# Swapping side chains on a nanobody against a YARHG domain protein

The target is a YARHG domain-containing protein from Methylobacterium, possibly just one domain of it, and the binder is a 124-residue nanobody.

Target sequence: MAAAASIVLAGTLPALAQSCDELWYQRNLIYKEAGYCFKTANAIRSFGNAGCRFDNQADVPLSARDRAEVDSIRSMERSMRCAP

Starting nanobody: QVQLVESGGGLVQAGDSLRVSCAGSGFTSGIKKMGWFRQAPGKEREFVASIFGRDFTKYADSVRGRFTISRDNAESMMYLQMNSLKPEDTAVYYCAAQERLRLILNILLAFDYWGQGTQVTVSS

This is the structural model for those sequences.
Amino acid sequence: MAAAASIVLAGTLPALAQSCDELWYQRNLIYKEAGYCFKTANAIRSFGNAGCRFDNQADVPLSARDRAEVDSIRSMERSMRCAP
Amino acid sequence: QVQLVESGGGLVQAGDSLRVSCAGSGFTSGIKKMGWFRQAPGKEREFVASIFGRDFTKYADSVRGRFTISRDNAESMMYLQMNSLKPEDTAVYYCAAQERLRLILNILLAFDYWGQGTQVTVSS
């Protein structure tokens, strides 16, 4: 990725295409729609637990496509040094 | 096929409010994020605001506290409420949609679909 410096040079600093809180939101929306019952206050506040079906994240039945997307988001979070 | 049409632009005076709208059609369940961008004469197109899902929002520093992005759950509509308008807010405002997540740092390259734009002019 050789283009990071050019993003910084555009007048006011542009928002990055992804941020840690956006990646967190995107990943947890996948789990919300798949029926995960959130445990943390932040996730419950953002998504709620109405209608949730699975208490353990490992038990949530993600499609192959959703699993790949979660894995991609996790990789991006690691690359950006987002909080766990 | 996704199509985006902006409306609600116009001429207003500094300090006024204005609401611009984006009507979308052809949306699939794959639309992850929508946003507003603007381009003033002689300037590069710049990010204004984005919304992911129903209520996850981000704003450019120059508009934070004055502009509010929102999305109608029952309709394919997105809005930008612009309060306390200033002459430097004068621009063509573009609606944009991101269908697929991308590992890209440039926010302009992240959006797949763009509207034709609506002119907002703020006079002093």

The site combines a target loop, P14 to S19, with helical surfaces that include E22, Y25, Q26, E69, I73 and M76. Numbering runs sequentially along each chain, without an antibody scheme.

Every structure and binding effect here is predicted by computer, not measured in a lab. Each variant is built on the best design so far, the reference, and compared with it. Swaps are always in the nanobody.

## D55L and L103W

D55L removes a charge from CDR2, and L103W enlarges a CDR3 side chain. The starting design has no reliable placement on the target, so neither old residue has known partners.

The variant scores below the start. It also lacks a dependable pose, leaving no contacts to explain the drop.

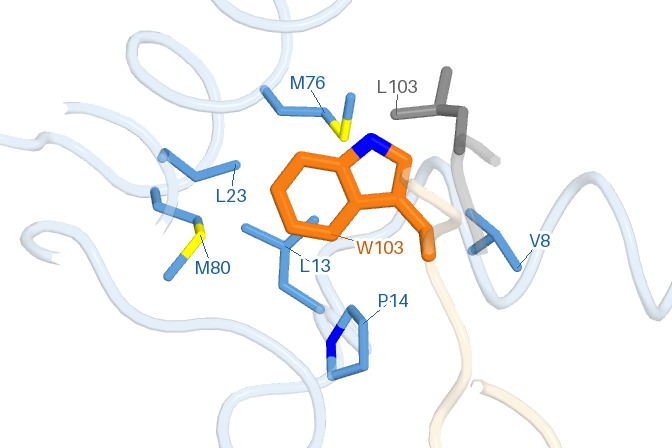
L103W near target L23, M76 and M80, with the old side chain gray, the new one orange and target residues blue. Only one of the repeated predictions is pictured each time, with dashes for its possible hydrogen bonds; the text goes by what most predictions agree on, which may be fewer bonds.

## K33Q and I104S

Again from the unplaced start, K33Q neutralizes a CDR1 lysine and I104S makes a CDR3 residue small and polar.

The modelled interaction gets much stronger, and this becomes the reference. The nanobody now docks convincingly, with Q33 grazing target E22 and S104 brushing target A17 and Q18. Such light contacts hardly explain the gain, and neither swap can claim it alone.

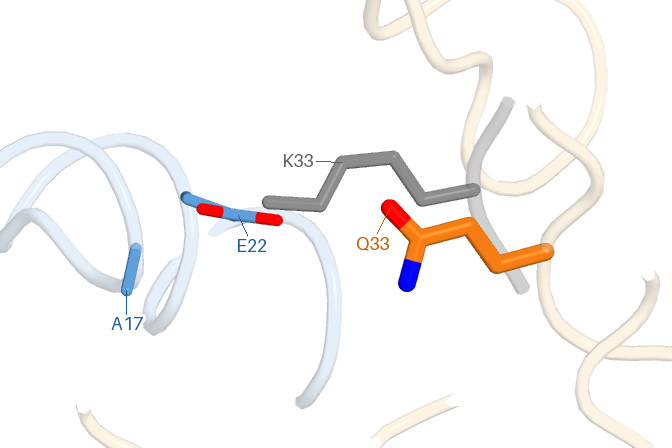
K33Q beside target A17 and E22.

## F56Y and E99N

F56 in CDR2 lies against target D21, E22 and Y25, while the backbone of E99 in CDR3 hydrogen-bonds to target R65.

The pair is predicted to be very harmful, and the pose becomes uncertain. The added hydroxyl may fit poorly, or losing an acid near R65 may matter.

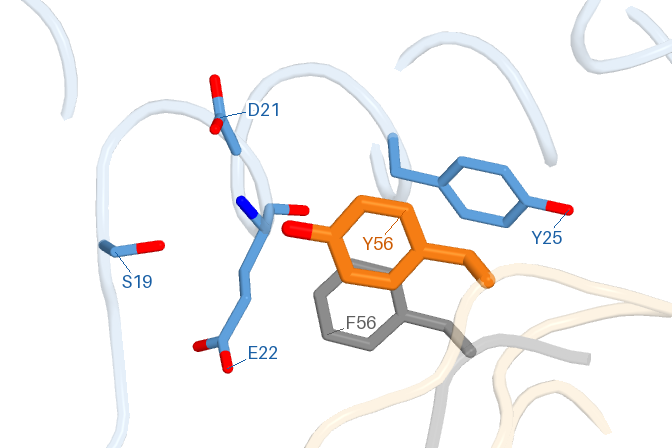
F56Y among target D21, E22 and Y25.

## K58P and L105D

K58 in CDR2 forms a salt bridge with target E22 and a hydrogen bond to the target's A17 backbone. L105 in CDR3 skims target L13, P14 and A17.

This variant scores far below the reference, with no trustworthy pose. Proline cannot supply lysine's charge, and aspartate probably suits that greasy loop poorly.

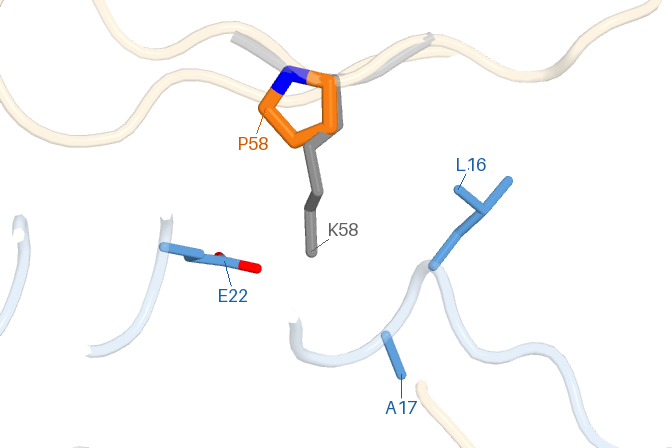
K58P near target A17 and E22, with the variant laid onto the earlier pose.

## F52V and D55M

Both positions are in CDR2. F52 rests on target Y25, Q26 and L29, and D55 hydrogen-bonds to Y25.

The modelled interaction gets much weaker, and the docking is no longer reliable. Valine may be too short to cover the helix, and methionine is a poor substitute for a hydrogen-bonding carboxylate.

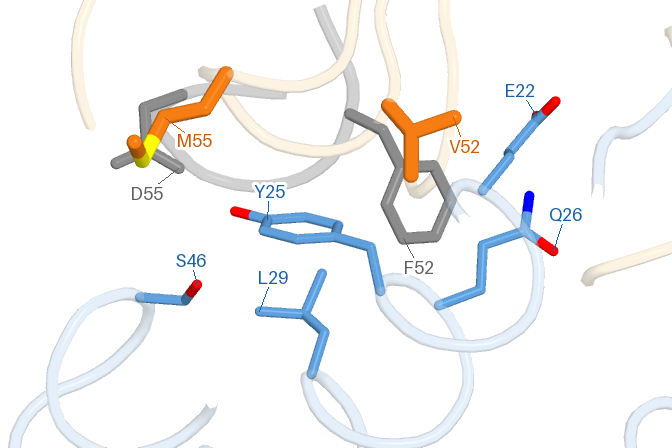
F52V and D55M facing target Y25, Q26 and L29.

## D55G and L103V

D55G removes the side chain bonded to target Y25. L103V shortens a leucine nestled against target S72, I73 and M76.

The result falls far below the reference, without a settled pose. Polar and hydrophobic contacts may both be suffering.

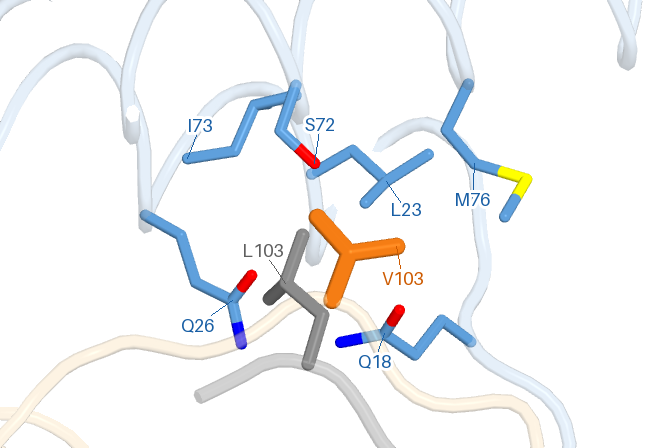
L103V beside target S72, I73 and M76.

## L103V and L105R

The same shortening beside target I73 and M76 now accompanies an arginine at 105, where leucine lightly meets the target loop.

These swaps are predicted to be very harmful, and no clear pose emerges. Both variants with a charge at 105 fare badly, hinting at a nonpolar preference, though each carries another swap.

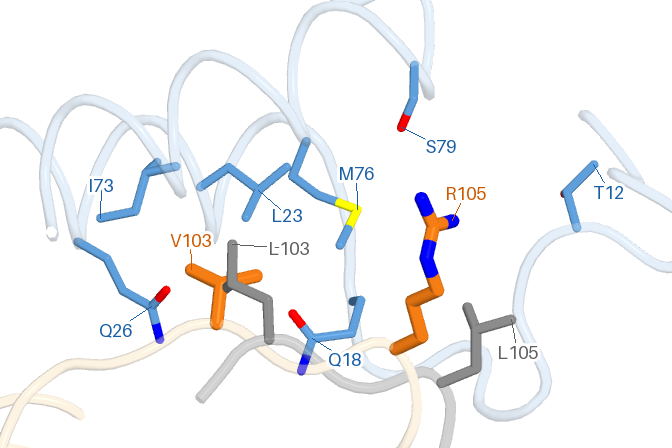
L103V and L105R with target T12, Q18, I73 and M76.

## F52I and A110L

F52I replaces the ring lying on target Y25, Q26 and L29. A110L enlarges a CDR3 alanine with no lasting target contact.

The variant scores above the reference and takes its place. I52 sits against target E22, Y25 and Q26, and L110 reaches target Q18.

CDR3 also engages the target loop more closely. The R102 backbone bonds to target Q18, S104 pairs backbone to backbone with target A17, and L105 leans on target L16. Meanwhile L103 leaves target S72 and I73, and R100 no longer sits near the like-charged target R65. This reseating plausibly explains the gain, whichever swap drives it.

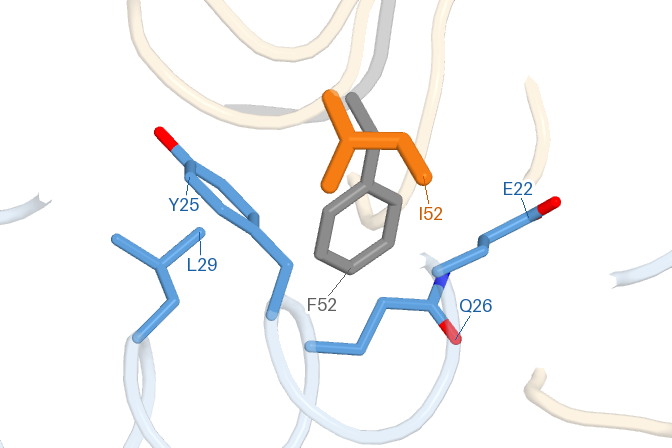
F52I against target E22, Y25, Q26 and L29.

## L108A

This swap trims a CDR3 leucine that makes no consistent contact with the target.

It is predicted to be helpful and is carried forward. A108 makes no steady contact either, so the interface offers no explanation. An effect on CDR3's own shape is possible.

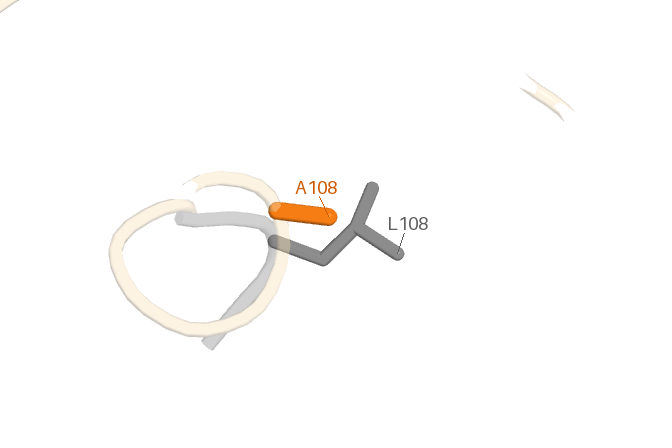
L108A, with no target residue close enough to draw.

## Q33K and Q98A

Q33K restores lysine where glutamine grazes target E22. Q98A shortens a CDR3 residue with no regular target partner.

The modelled interaction gets weaker. K33 gains a salt bridge to target E22 and a hydrogen bond to target Q26, but its neighbor K32 abandons target Q26 and E69 for target E33. L101 loses target I73, and R100 returns near target R65. The new bonds seem not to repay that disruption.

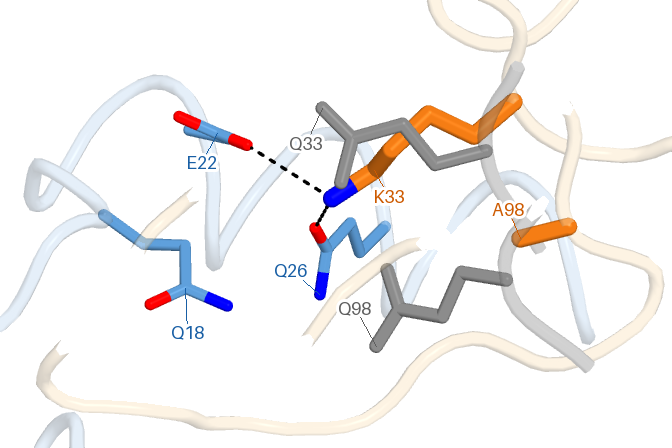
Q33K and Q98A with target Q18, E22 and Q26.

## G30P and Q33K

The same lysine beside target E22 comes with a proline replacing CDR1's G30, which has no stable target contact.

This pair scores below the reference. K33 bridges to E22, but K58 loses its own bridge there, suggesting the lysines compete. K32 again trades target Q26 and E69 for E33, while P30 finds no partner.

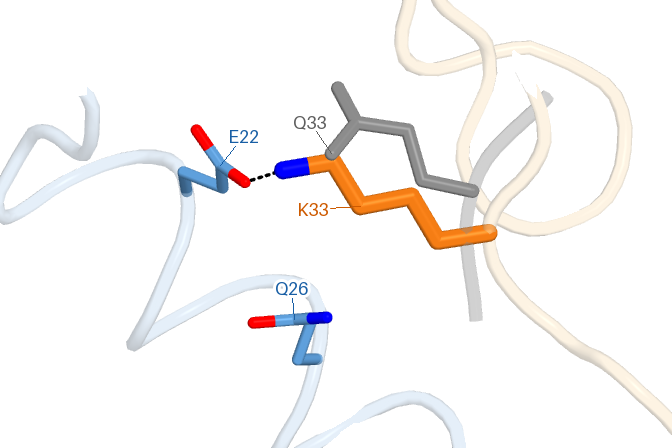
Q33K near target E22 and Q26.

## R54E

This reverses the charge of a CDR2 residue that only brushes target Y25.

The swap is predicted to be harmless, with about the same result, and the reference stays. E54 brushes Y25 too, so the position probably lies too far out for charge to matter much.

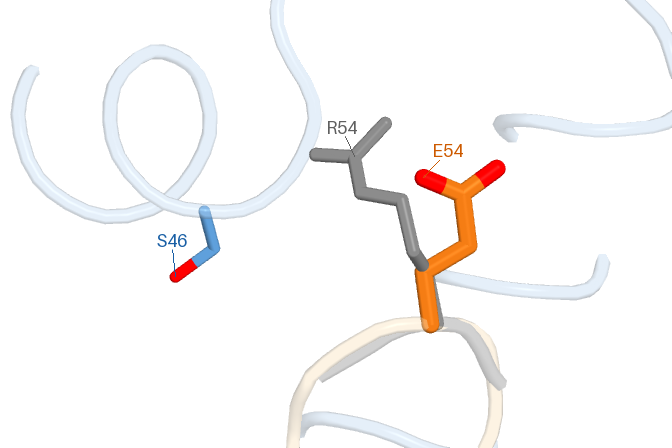
R54E with target S46.

## L103V

Here the valine comes alone. In the current reference, L103 fits against target L16, Q18 and M76.

The modelled interaction weakens. V103 keeps Q18 and M76 but loses L16, and K32 loses its backbone bond to target Q26. Leucine's extra reach seems to help it span the target's loop and helix.

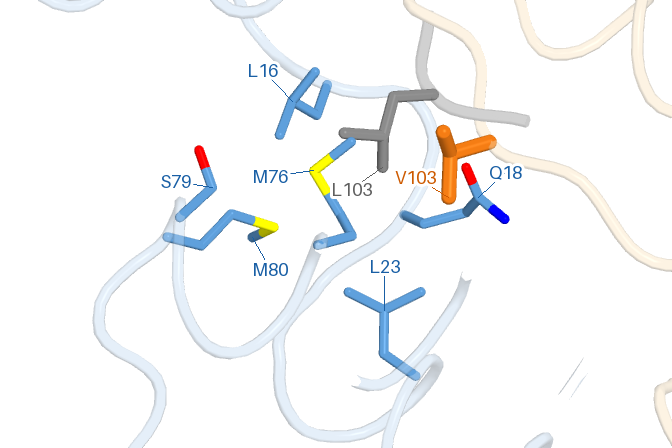
L103V among target L16, Q18 and M76.

## Q33K and D112E

Lysine again replaces the glutamine skimming target E22, while D112E lengthens a CDR3 acid with no steady target contact.

The variant scores far below the reference. K33 pairs with E22, K32 makes the same switch to target E33, and L101 loses target Q26. That recurring switch casts suspicion on K33, but the contacts do not explain why this drop is larger.

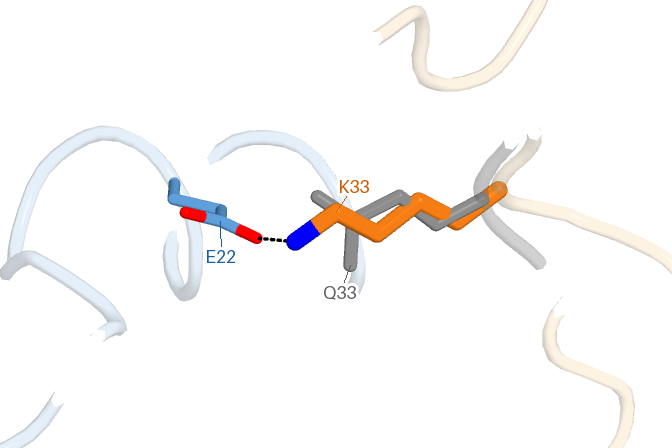
Q33K beside target E22.

## R54E and L103V

These swaps combine the charge reversal at the edge of target Y25 with shortening the leucine on target L16, Q18 and M76.

Together they are predicted to be harmful. V103 shifts to target I73 and M76, L101 loses I73, and K32 leaves target Q26 and E69. Given the single-swap results, valine is the likelier cause.

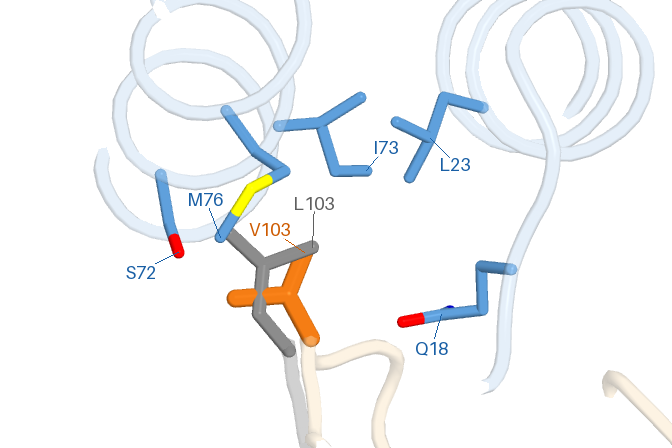
L103V near target Q18, I73 and M76, with the old binder laid onto the new pose.

## S29D and K32L

In CDR1, S29 just reaches target R65. K32 has a salt bridge to target E69 and a backbone hydrogen bond to target Q26.

The variant scores below the reference. D29 gains a salt bridge to R65, but L32 merely grazes Q26, and L101 slips off it. The new charge pair apparently cannot replace what K32 provides.

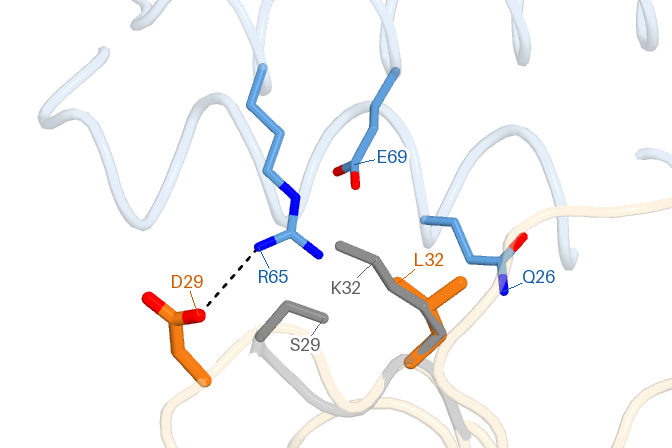
S29D and K32L with target Q26, R65 and E69.

## F56N and N106D

F56 covers target D21, E22 and Y25, while N106 in CDR3 lightly touches target A17.

The modelled interaction gets weaker. N56 retains only Y25, D106 still skims A17, and S104 loses its backbone bond to target Q18. Reduced coverage of the helix is a plausible cause, though the added charge may contribute.

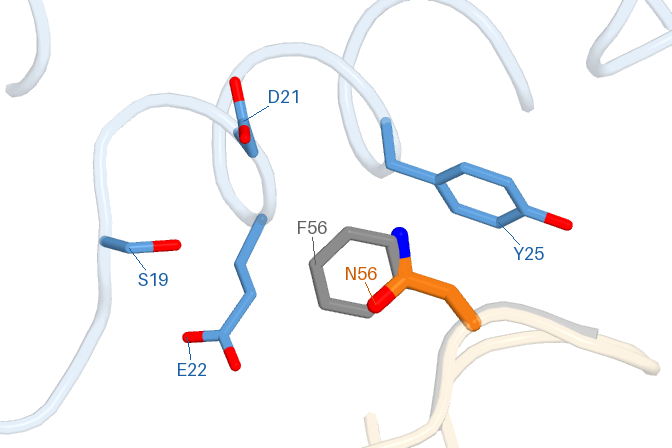
F56N facing target D21, E22 and Y25.

## S29I and G53L

S29 lies at the fringe of target R65, and G53 in CDR2 makes glancing contact with target Y25 and L29.

The pair is predicted to be very harmful. I29 has no steady contact, while L53 presses on target L29. K32 and L101 lose their hold on target Q26, and L105 leaves target P14. Bulk at 53 may be wedging the nanobody out of position.

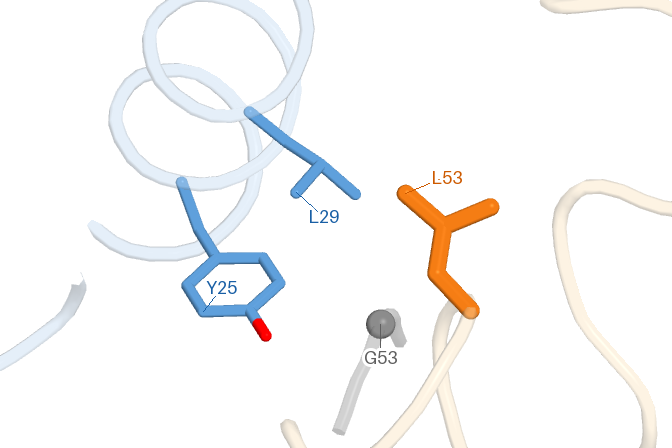
G53L beside target Y25 and L29.

## What this target wants from a binder

The best design carries K33Q, F52I, I104S, L108A and A110L. It scores far above the start, with a confidently predicted interface.

Final nanobody: QVQLVESGGGLVQAGDSLRVSCAGSGFTSGIKQMGWFRQAPGKEREFVASIIGRDFTKYADSVRGRFTISRDNAESMMYLQMNSLKPEDTAVYYCAAQERLRLSLNIALLFDYWGQGTQVTVSS

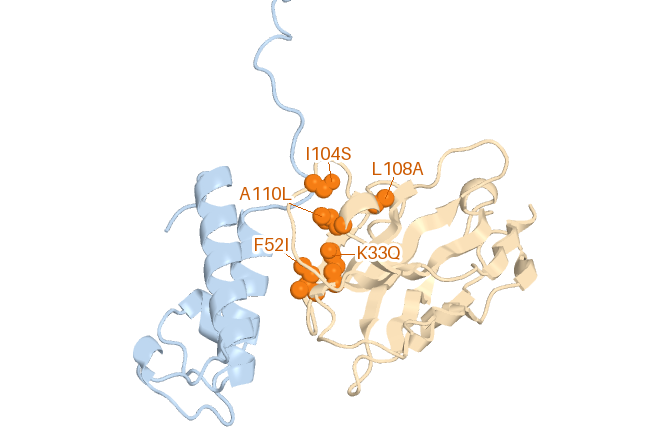
The final complex, with the target pale blue, the binder pale orange and side chains that differ from the start as orange spheres.

On the target's E22–Q26 helix, the predictions favor hydrophobic cover from binder I52 and F56, with D55 hydrogen-bonding to target Y25. They favor lysines at binder positions 32 and 58, paired with target E69 and E22 respectively.

In CDR3, they favor aliphatic side chains with enough reach. L101 meets target Q26 and I73, L103 spans target L16, Q18 and M76, and L105, I107 and L110 line the target loop. The backbones of R102 and the small S104 hydrogen-bond to that loop. Alanine beats leucine at 108, while 54 tolerates either charge.

The clearest thing to avoid is valine at 103. Lysine at 33, bulk at 53, charge at 105 and replacements for D55 or F56 also look unfavorable, though each was tried only alongside another swap. Above all, the predictions favor preserving this network over adding a salt bridge that disturbs it.